User: What surface does this nanobody cover on its target, a DUF4325 domain-containing protein from Xanthomonadaceae?

Target: MHSGEEFREDVARALLQQYEHVVFDLSGAAGYSSGFLDEAFGGLVRYYKIEELRQRIEIVAEDDPGAVETAWARIKDADKEARH

Starting nanobody: EVQLVESGGGLVQAGGSLRLSCAASGRTSSVDRMGWFRQAPGKERTFVARIELSDGSTYYADSVKGRFTISRDNAKNTVYLQMNSLKPEDTAIYYCAAYEEVRGVYVLNYWGQGTQVTVSS

The predicted pose of the binder on its target:
């Protein structure tokens, strides 16, 4: 079982600490819940500014472009909440 | 282990066209995707285009969609960036990059030294 928080902490953060640019290819999965996307990608604003994330990550899903839109919406919403 | 050499940069008038090439050599069997980034003076490097070497699928930054085309020649381990309808804001150093898969995601592990593109008005 891969929770969004587990993915963020064990995979996404580790790769962003080591590489300048990371592509998250969500293609081929059965679907991603909004909770997974919120934890996996929205949670990245705890560590990175949204401007940095726009330059350093890409999110692609050939078979689910709605997942890409949702992931970026979660990042934007989390960034707004963090700016208080 | 992978060397990337860009060519084709230069000075071009606005509205003109230019074609960049990036030849890969070395242990290229581990490279799954190749792409282009650019860096304008005083700015951070930004994504331009990427191509999947297996099936030719492409992705573009919004600022270049419809004007730039990335393509490949797998027999030569070379990718190309055809740049049409060039604008002064396209002025930048263009870098070729190669992606490898690490822990289920794709990361940029190799970069070329860059080629200058200057678009005059």

Advisor: It covers the target's strand around V23, the loop holding Y19 and H21, and the helix bearing D10 and L15. The nanobody's CDR3 pairs with the strand, while its R33 and R50 form salt bridges with target D25 and E58. Numbering runs sequentially along each chain, without an antibody scheme. All structures and outcomes are computed, with effects taken from comparisons of predicted interfaces rather than measurements.

User: Taking the starting nanobody as the baseline, what does L108F do?

Advisor: Predicted binding is greatly reduced. In CDR3, L108 rests against target H21, and their backbones share a hydrogen bond. The mutant cannot be placed reliably, so a poor fit for the larger ring is only an inference.

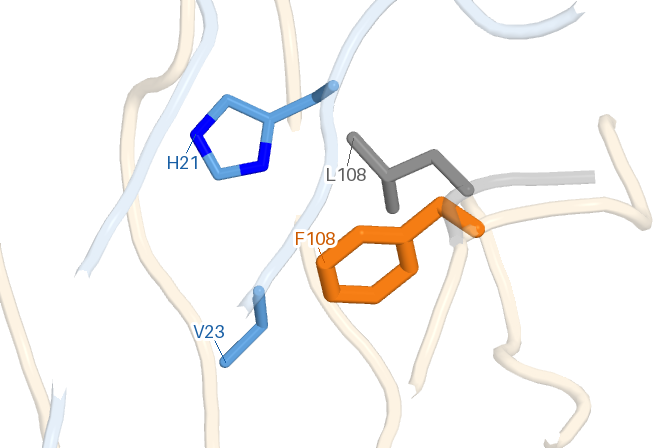
L108F near target H21 and V23, with the old side chain gray, the new one orange and target residues blue. Each close-up shows one of several predicted models, with close polar atoms joined by dashes; the text counts only contacts that most of the models share.

User: What about Y99R/V107P?

Advisor: This mutant is a far poorer predicted binder. Both positions are in CDR3, where Y99 lies against target V23, and V107 against target Y19 and V22. The mutant's placement is uncertain, and neither substitution can be blamed individually.

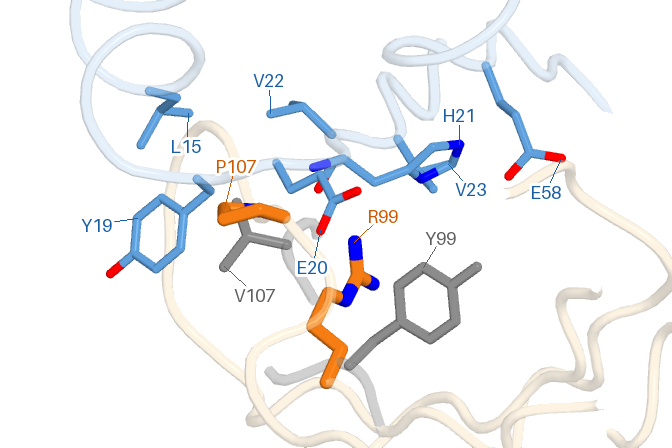
Y99R/V107P overlaid on the baseline pose, near target L15, Y19, H21 and V23.

User: And N109L?

Advisor: Computed binding goes down. N109, in CDR3, only grazes target Y19. Leucine removes a polar amide, but without a dependable model of this complex, the contacts leave the loss unexplained.

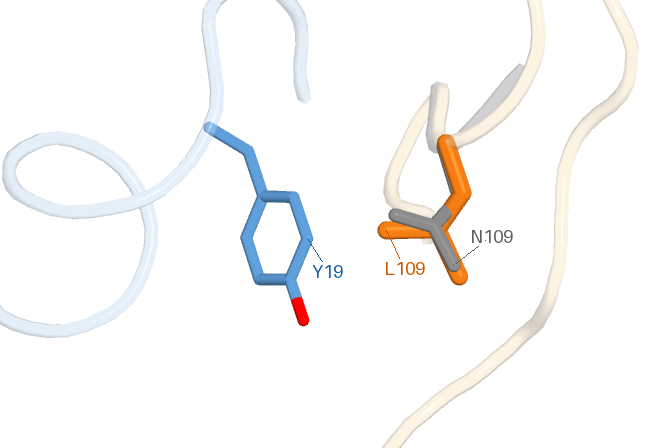
N109L superimposed on the baseline pose beside target Y19.

User: How does R103Y fare?

Advisor: Predicted affinity is lower. R103, in CDR3, hydrogen-bonds to the backbone of target D10 in the helix. Tyrosine may be unable to reproduce the bond made by that long, flexible side chain, though the mutant's position is unresolved.

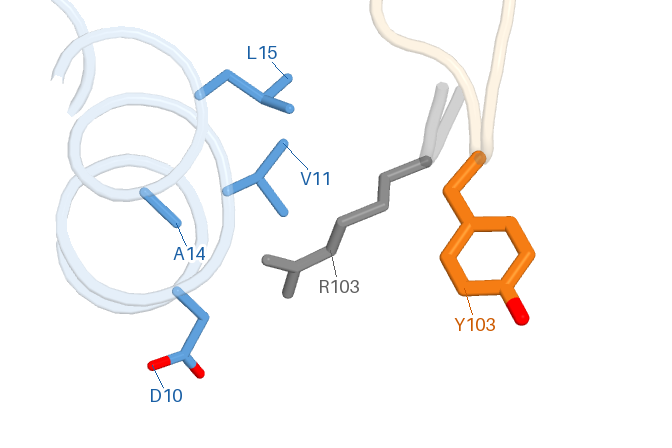
R103Y overlaid on the baseline pose, with target D10, V11, A14 and L15.

User: What happens with Y106F?

Advisor: Predicted binding is essentially unchanged, so the baseline stays. This CDR3 residue keeps its backbone hydrogen bond with target V23, and phenylalanine adds contact with target D25. Target Y19 meanwhile trades nanobody V102 for N109 as a neighbor. The hydroxyl appears dispensable.

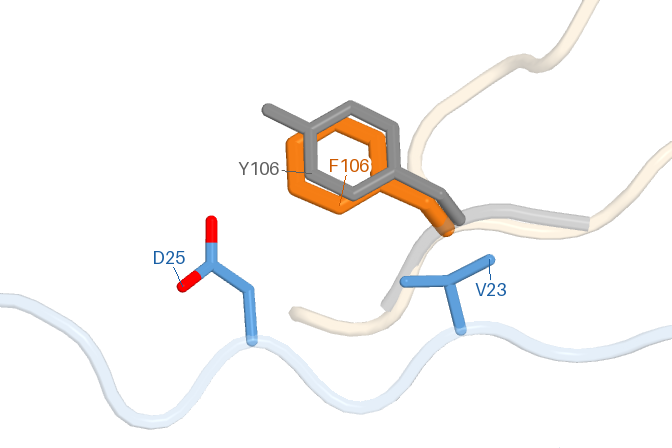
Y106F beside target V23 and D25.

User: And S57K/V105A?

Advisor: The pair is superior by the score and becomes the baseline. In CDR2, S57 has no stable partner, whereas lysine reaches target E62. In CDR3, V105 touches target L15, V22 and F24, while alanine keeps only F24.

Elsewhere, nanobody Y99 gains a hydrogen bond to target H21, and N109 settles against target Y19. Nanobody E44, F47 and V102 lose contact with target Q55, E58 and Y19, respectively. A smaller residue at 105 may let the loop reseat, but this mutant cannot separate the two substitutions.

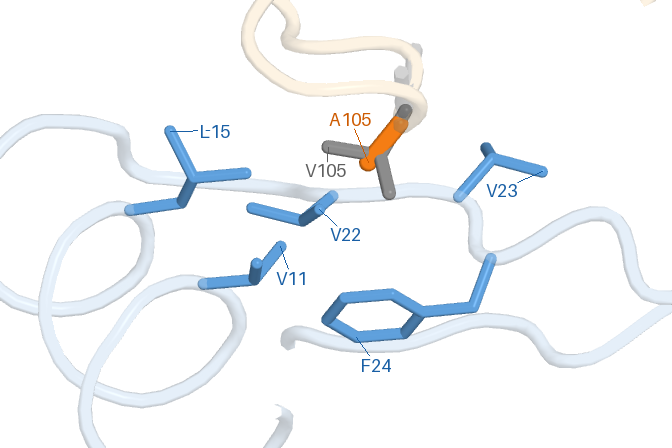
V105A among target V11, L15, V22, V23 and F24.

User: What does V107P do on that baseline?

Advisor: Predicted binding is improved, and proline is carried forward. Valine here touches target L15, Y19 and V22. Proline gives up V22 but keeps the others, and nanobody R103 gains contact with target V11 and A14. The rigid ring may shape CDR3 to suit the helix. This casts suspicion on Y99R in the earlier pair, although the baseline differs.

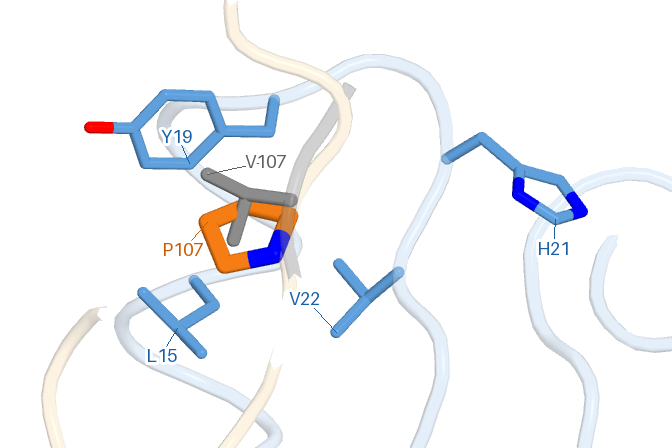
V107P with target L15, Y19, H21 and V22.

User: How about E101R/G104N?

Advisor: Computed binding goes down sharply. Neither original CDR3 residue has a lasting target contact, and R101 makes none either. N104 reaches target F7, but nanobody R103 loses target A14 and L15. The loop may be shifting against the helix, through either substitution or both.

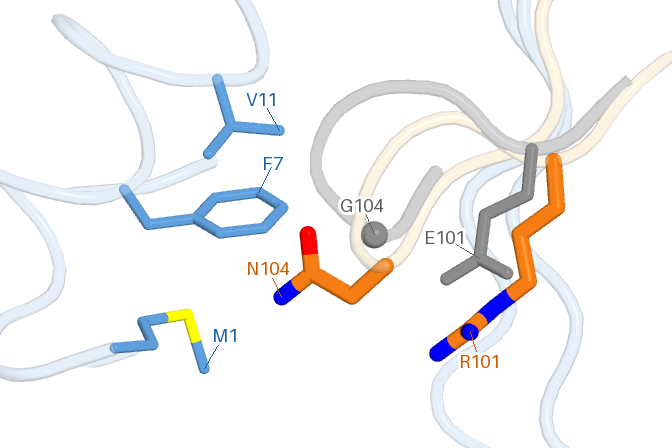
E101R/G104N with target M1, F7 and V11.

User: What does L108F do with A105 and P107 present?

Advisor: It is far inferior by the score. Leucine still provides side-chain contact and a backbone hydrogen bond with target H21, while the mutant has no trustworthy placement. The altered loop seems no more accommodating of phenylalanine.

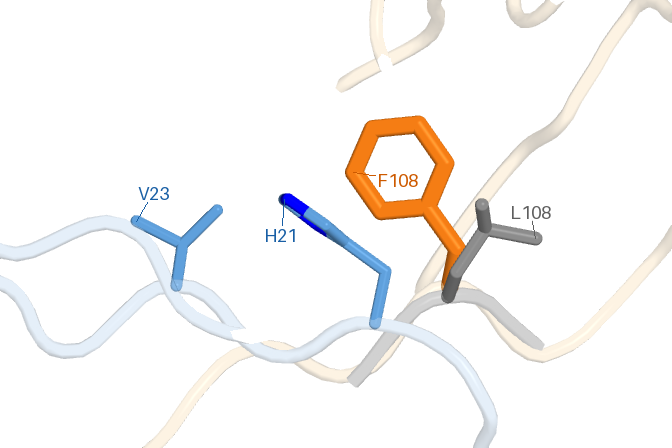
L108F next to target H21 and V23.

User: And P107Y?

Advisor: Predicted affinity is much lower. P107 nestles against target L15 and Y19, and the mutant's binding geometry is uncertain. Since valine and proline both fit, this spot probably suits a compact nonpolar residue better than a bulky aromatic one.

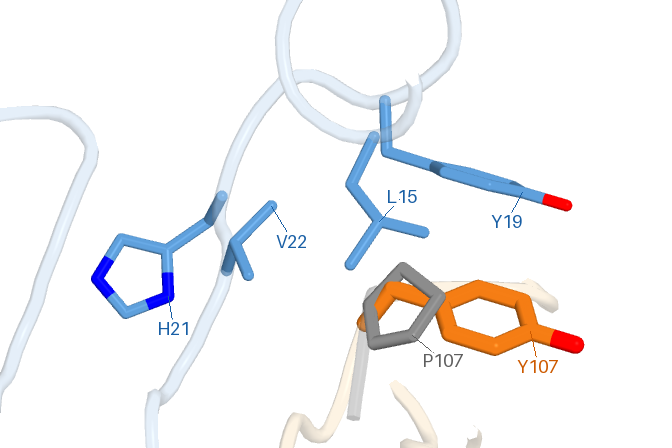
P107Y among target L15, Y19, H21 and V22.

User: What about G104N by itself?

Advisor: Predicted binding is heavily reduced, so this substitution needs no help from E101R to do harm. G104 has no consistent target partner, and the mutant cannot be positioned with confidence. Glycine may permit a tight CDR3 turn or leave room beside the helix.

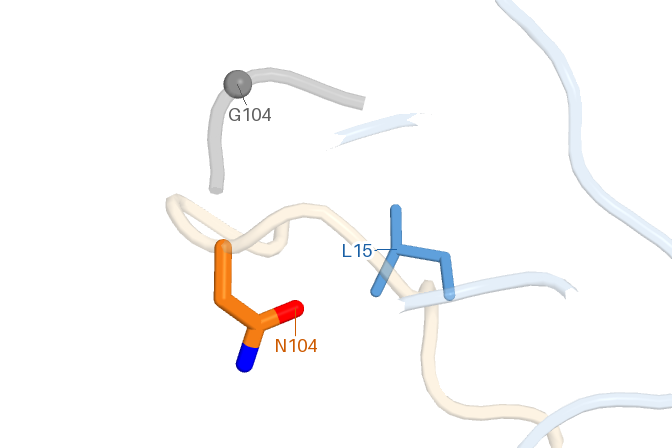
G104N laid over the baseline pose near target L15.

User: How does Y106M/L108F compare?

Advisor: It is a much poorer predicted binder. In the baseline, Y106 and L108 make backbone hydrogen bonds to target V23 and H21, and lean on target D25 and H21, respectively. No reliable arrangement emerges for the mutant. L108F alone is already costly, so methionine's share is unclear.

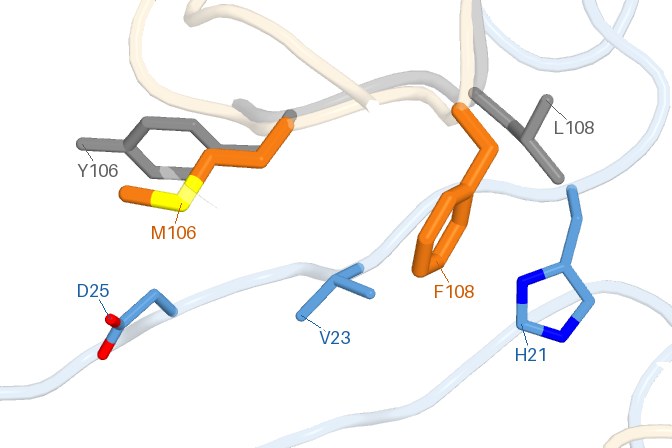
Y106M/L108F with target H21, V23 and D25.

User: And N109R?

Advisor: Predicted affinity is higher, making this mutant the baseline. Asparagine just brushes target Y19, whereas arginine lies against it. A long side chain with a flat, positive tip can suit an aromatic ring. Leucine lacks that reach and charge, which may explain its different result on the starting design.

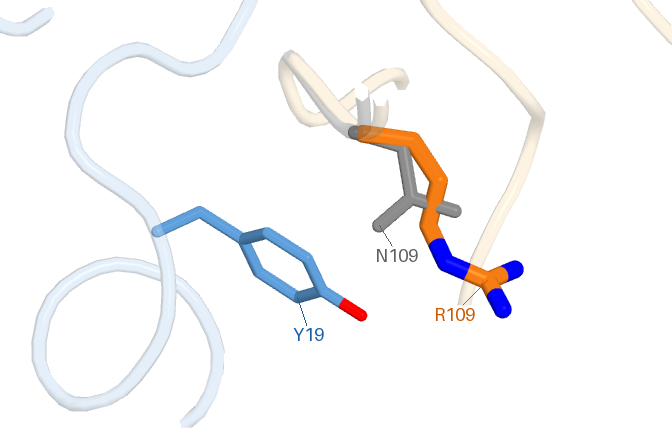
N109R beside target Y19.

User: What does E52D do?

Advisor: Computed binding holds about level, and E52 stays. In this baseline the CDR2 glutamate has no persistent target contact. Aspartate sits near the similarly negative target E62, with no evident cost.

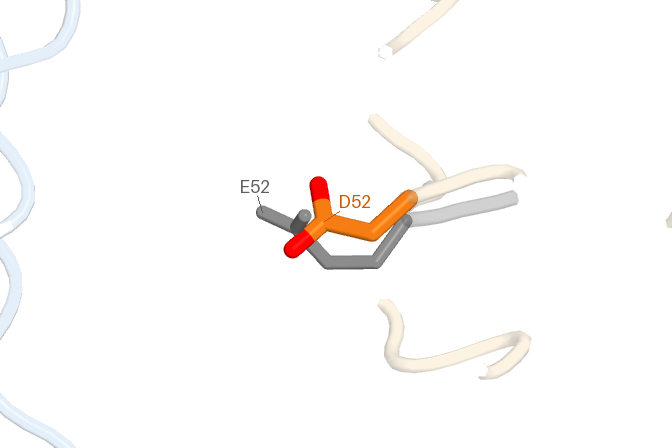
E52D, with no target residue near enough to be drawn.

User: And Y106M alone?

Advisor: Computed binding goes down steeply. Y106 pairs with the backbone of target V23 and rests on target D25, while the mutant's placement is doubtful. Methionine could make the same backbone bond, so the tolerance of phenylalanine suggests that the aromatic ring matters.

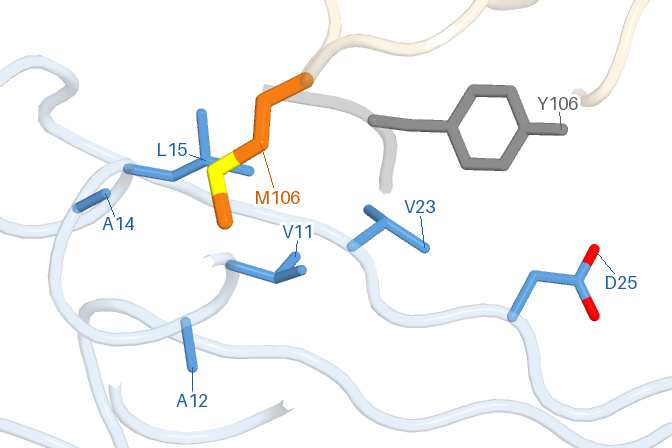
Y106M superimposed on the baseline pose, with target L15, V23 and D25.

User: What happens with the reversion K57S?

Advisor: Predicted binding is about the same, and the baseline keeps K57. Lysine lies against target E62, and serine hydrogen-bonds to it instead. This points to V105A as the likelier source of the earlier gain, though the surrounding sequence has changed since.

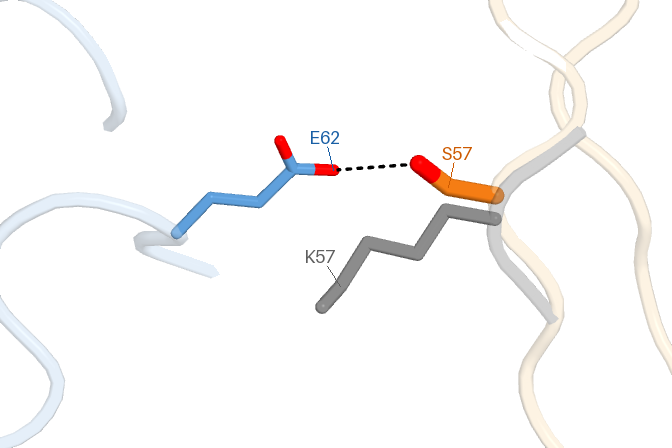
K57S beside target E62.

User: And L108F with R109 present?

Advisor: The mutant is markedly inferior by the score. Phenylalanine keeps both the backbone bond and the side-chain contact with target H21. In CDR2, however, R50 loses contact with target V23, Y59 leaves target V60, and D55 moves away from target E62. The larger ring may tilt the nanobody, sacrificing distant contacts.

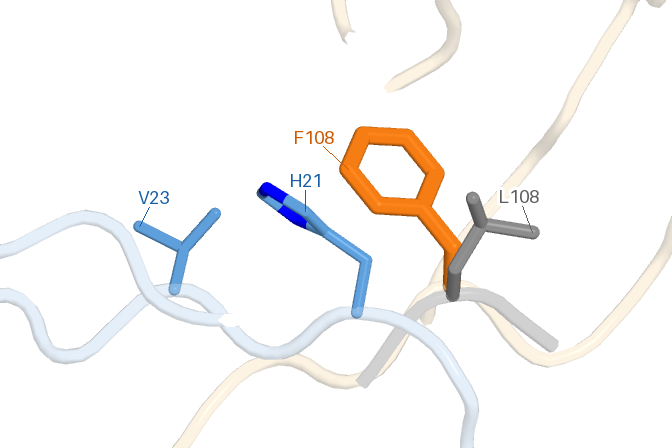
L108F against target H21, with V23 nearby.

User: Which design is best overall, and what does this target want?

Advisor: The best is S57K/V105A/V107P/N109R, a far better predicted binder than the start, with a confidently modelled interface.

Final nanobody: EVQLVESGGGLVQAGGSLRLSCAASGRTSSVDRMGWFRQAPGKERTFVARIELSDGKTYYADSVKGRFTISRDNAKNTVYLQMNSLKPEDTAIYYCAAYEEVRGAYPLRYWGQGTQVTVSS

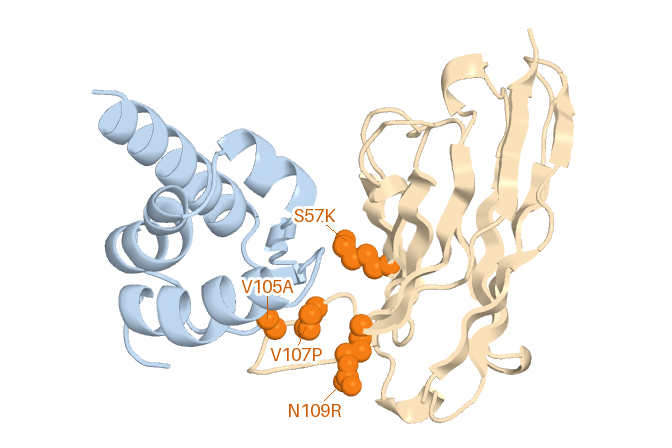
The final complex, with the target pale blue, the nanobody pale orange and side chains that differ from the start as orange spheres.

The predictions favor a CDR3 whose positions 106 and 108 pair with the backbone of target V23 and H21, with an aromatic ring at 106 and leucine at 108. They favor proline at 107 against target L15 and Y19, arginine at 109 against Y19, arginine at 103 along the helix, glycine at 104 and probably a small residue at 105 beside target F24.

Nanobody Y99 also engages target H21 and V23, though it is never changed alone. Salt bridges from nanobody R33, R45 and R50 to target D25, E20 and E58 surround this core, but their contributions are untested. Positions 52 and 57 tolerate the substitutions tried.

The predictions argue against bulky rings at 103, 107 and 108, asparagine at 104, methionine at 106 and leucine at 109.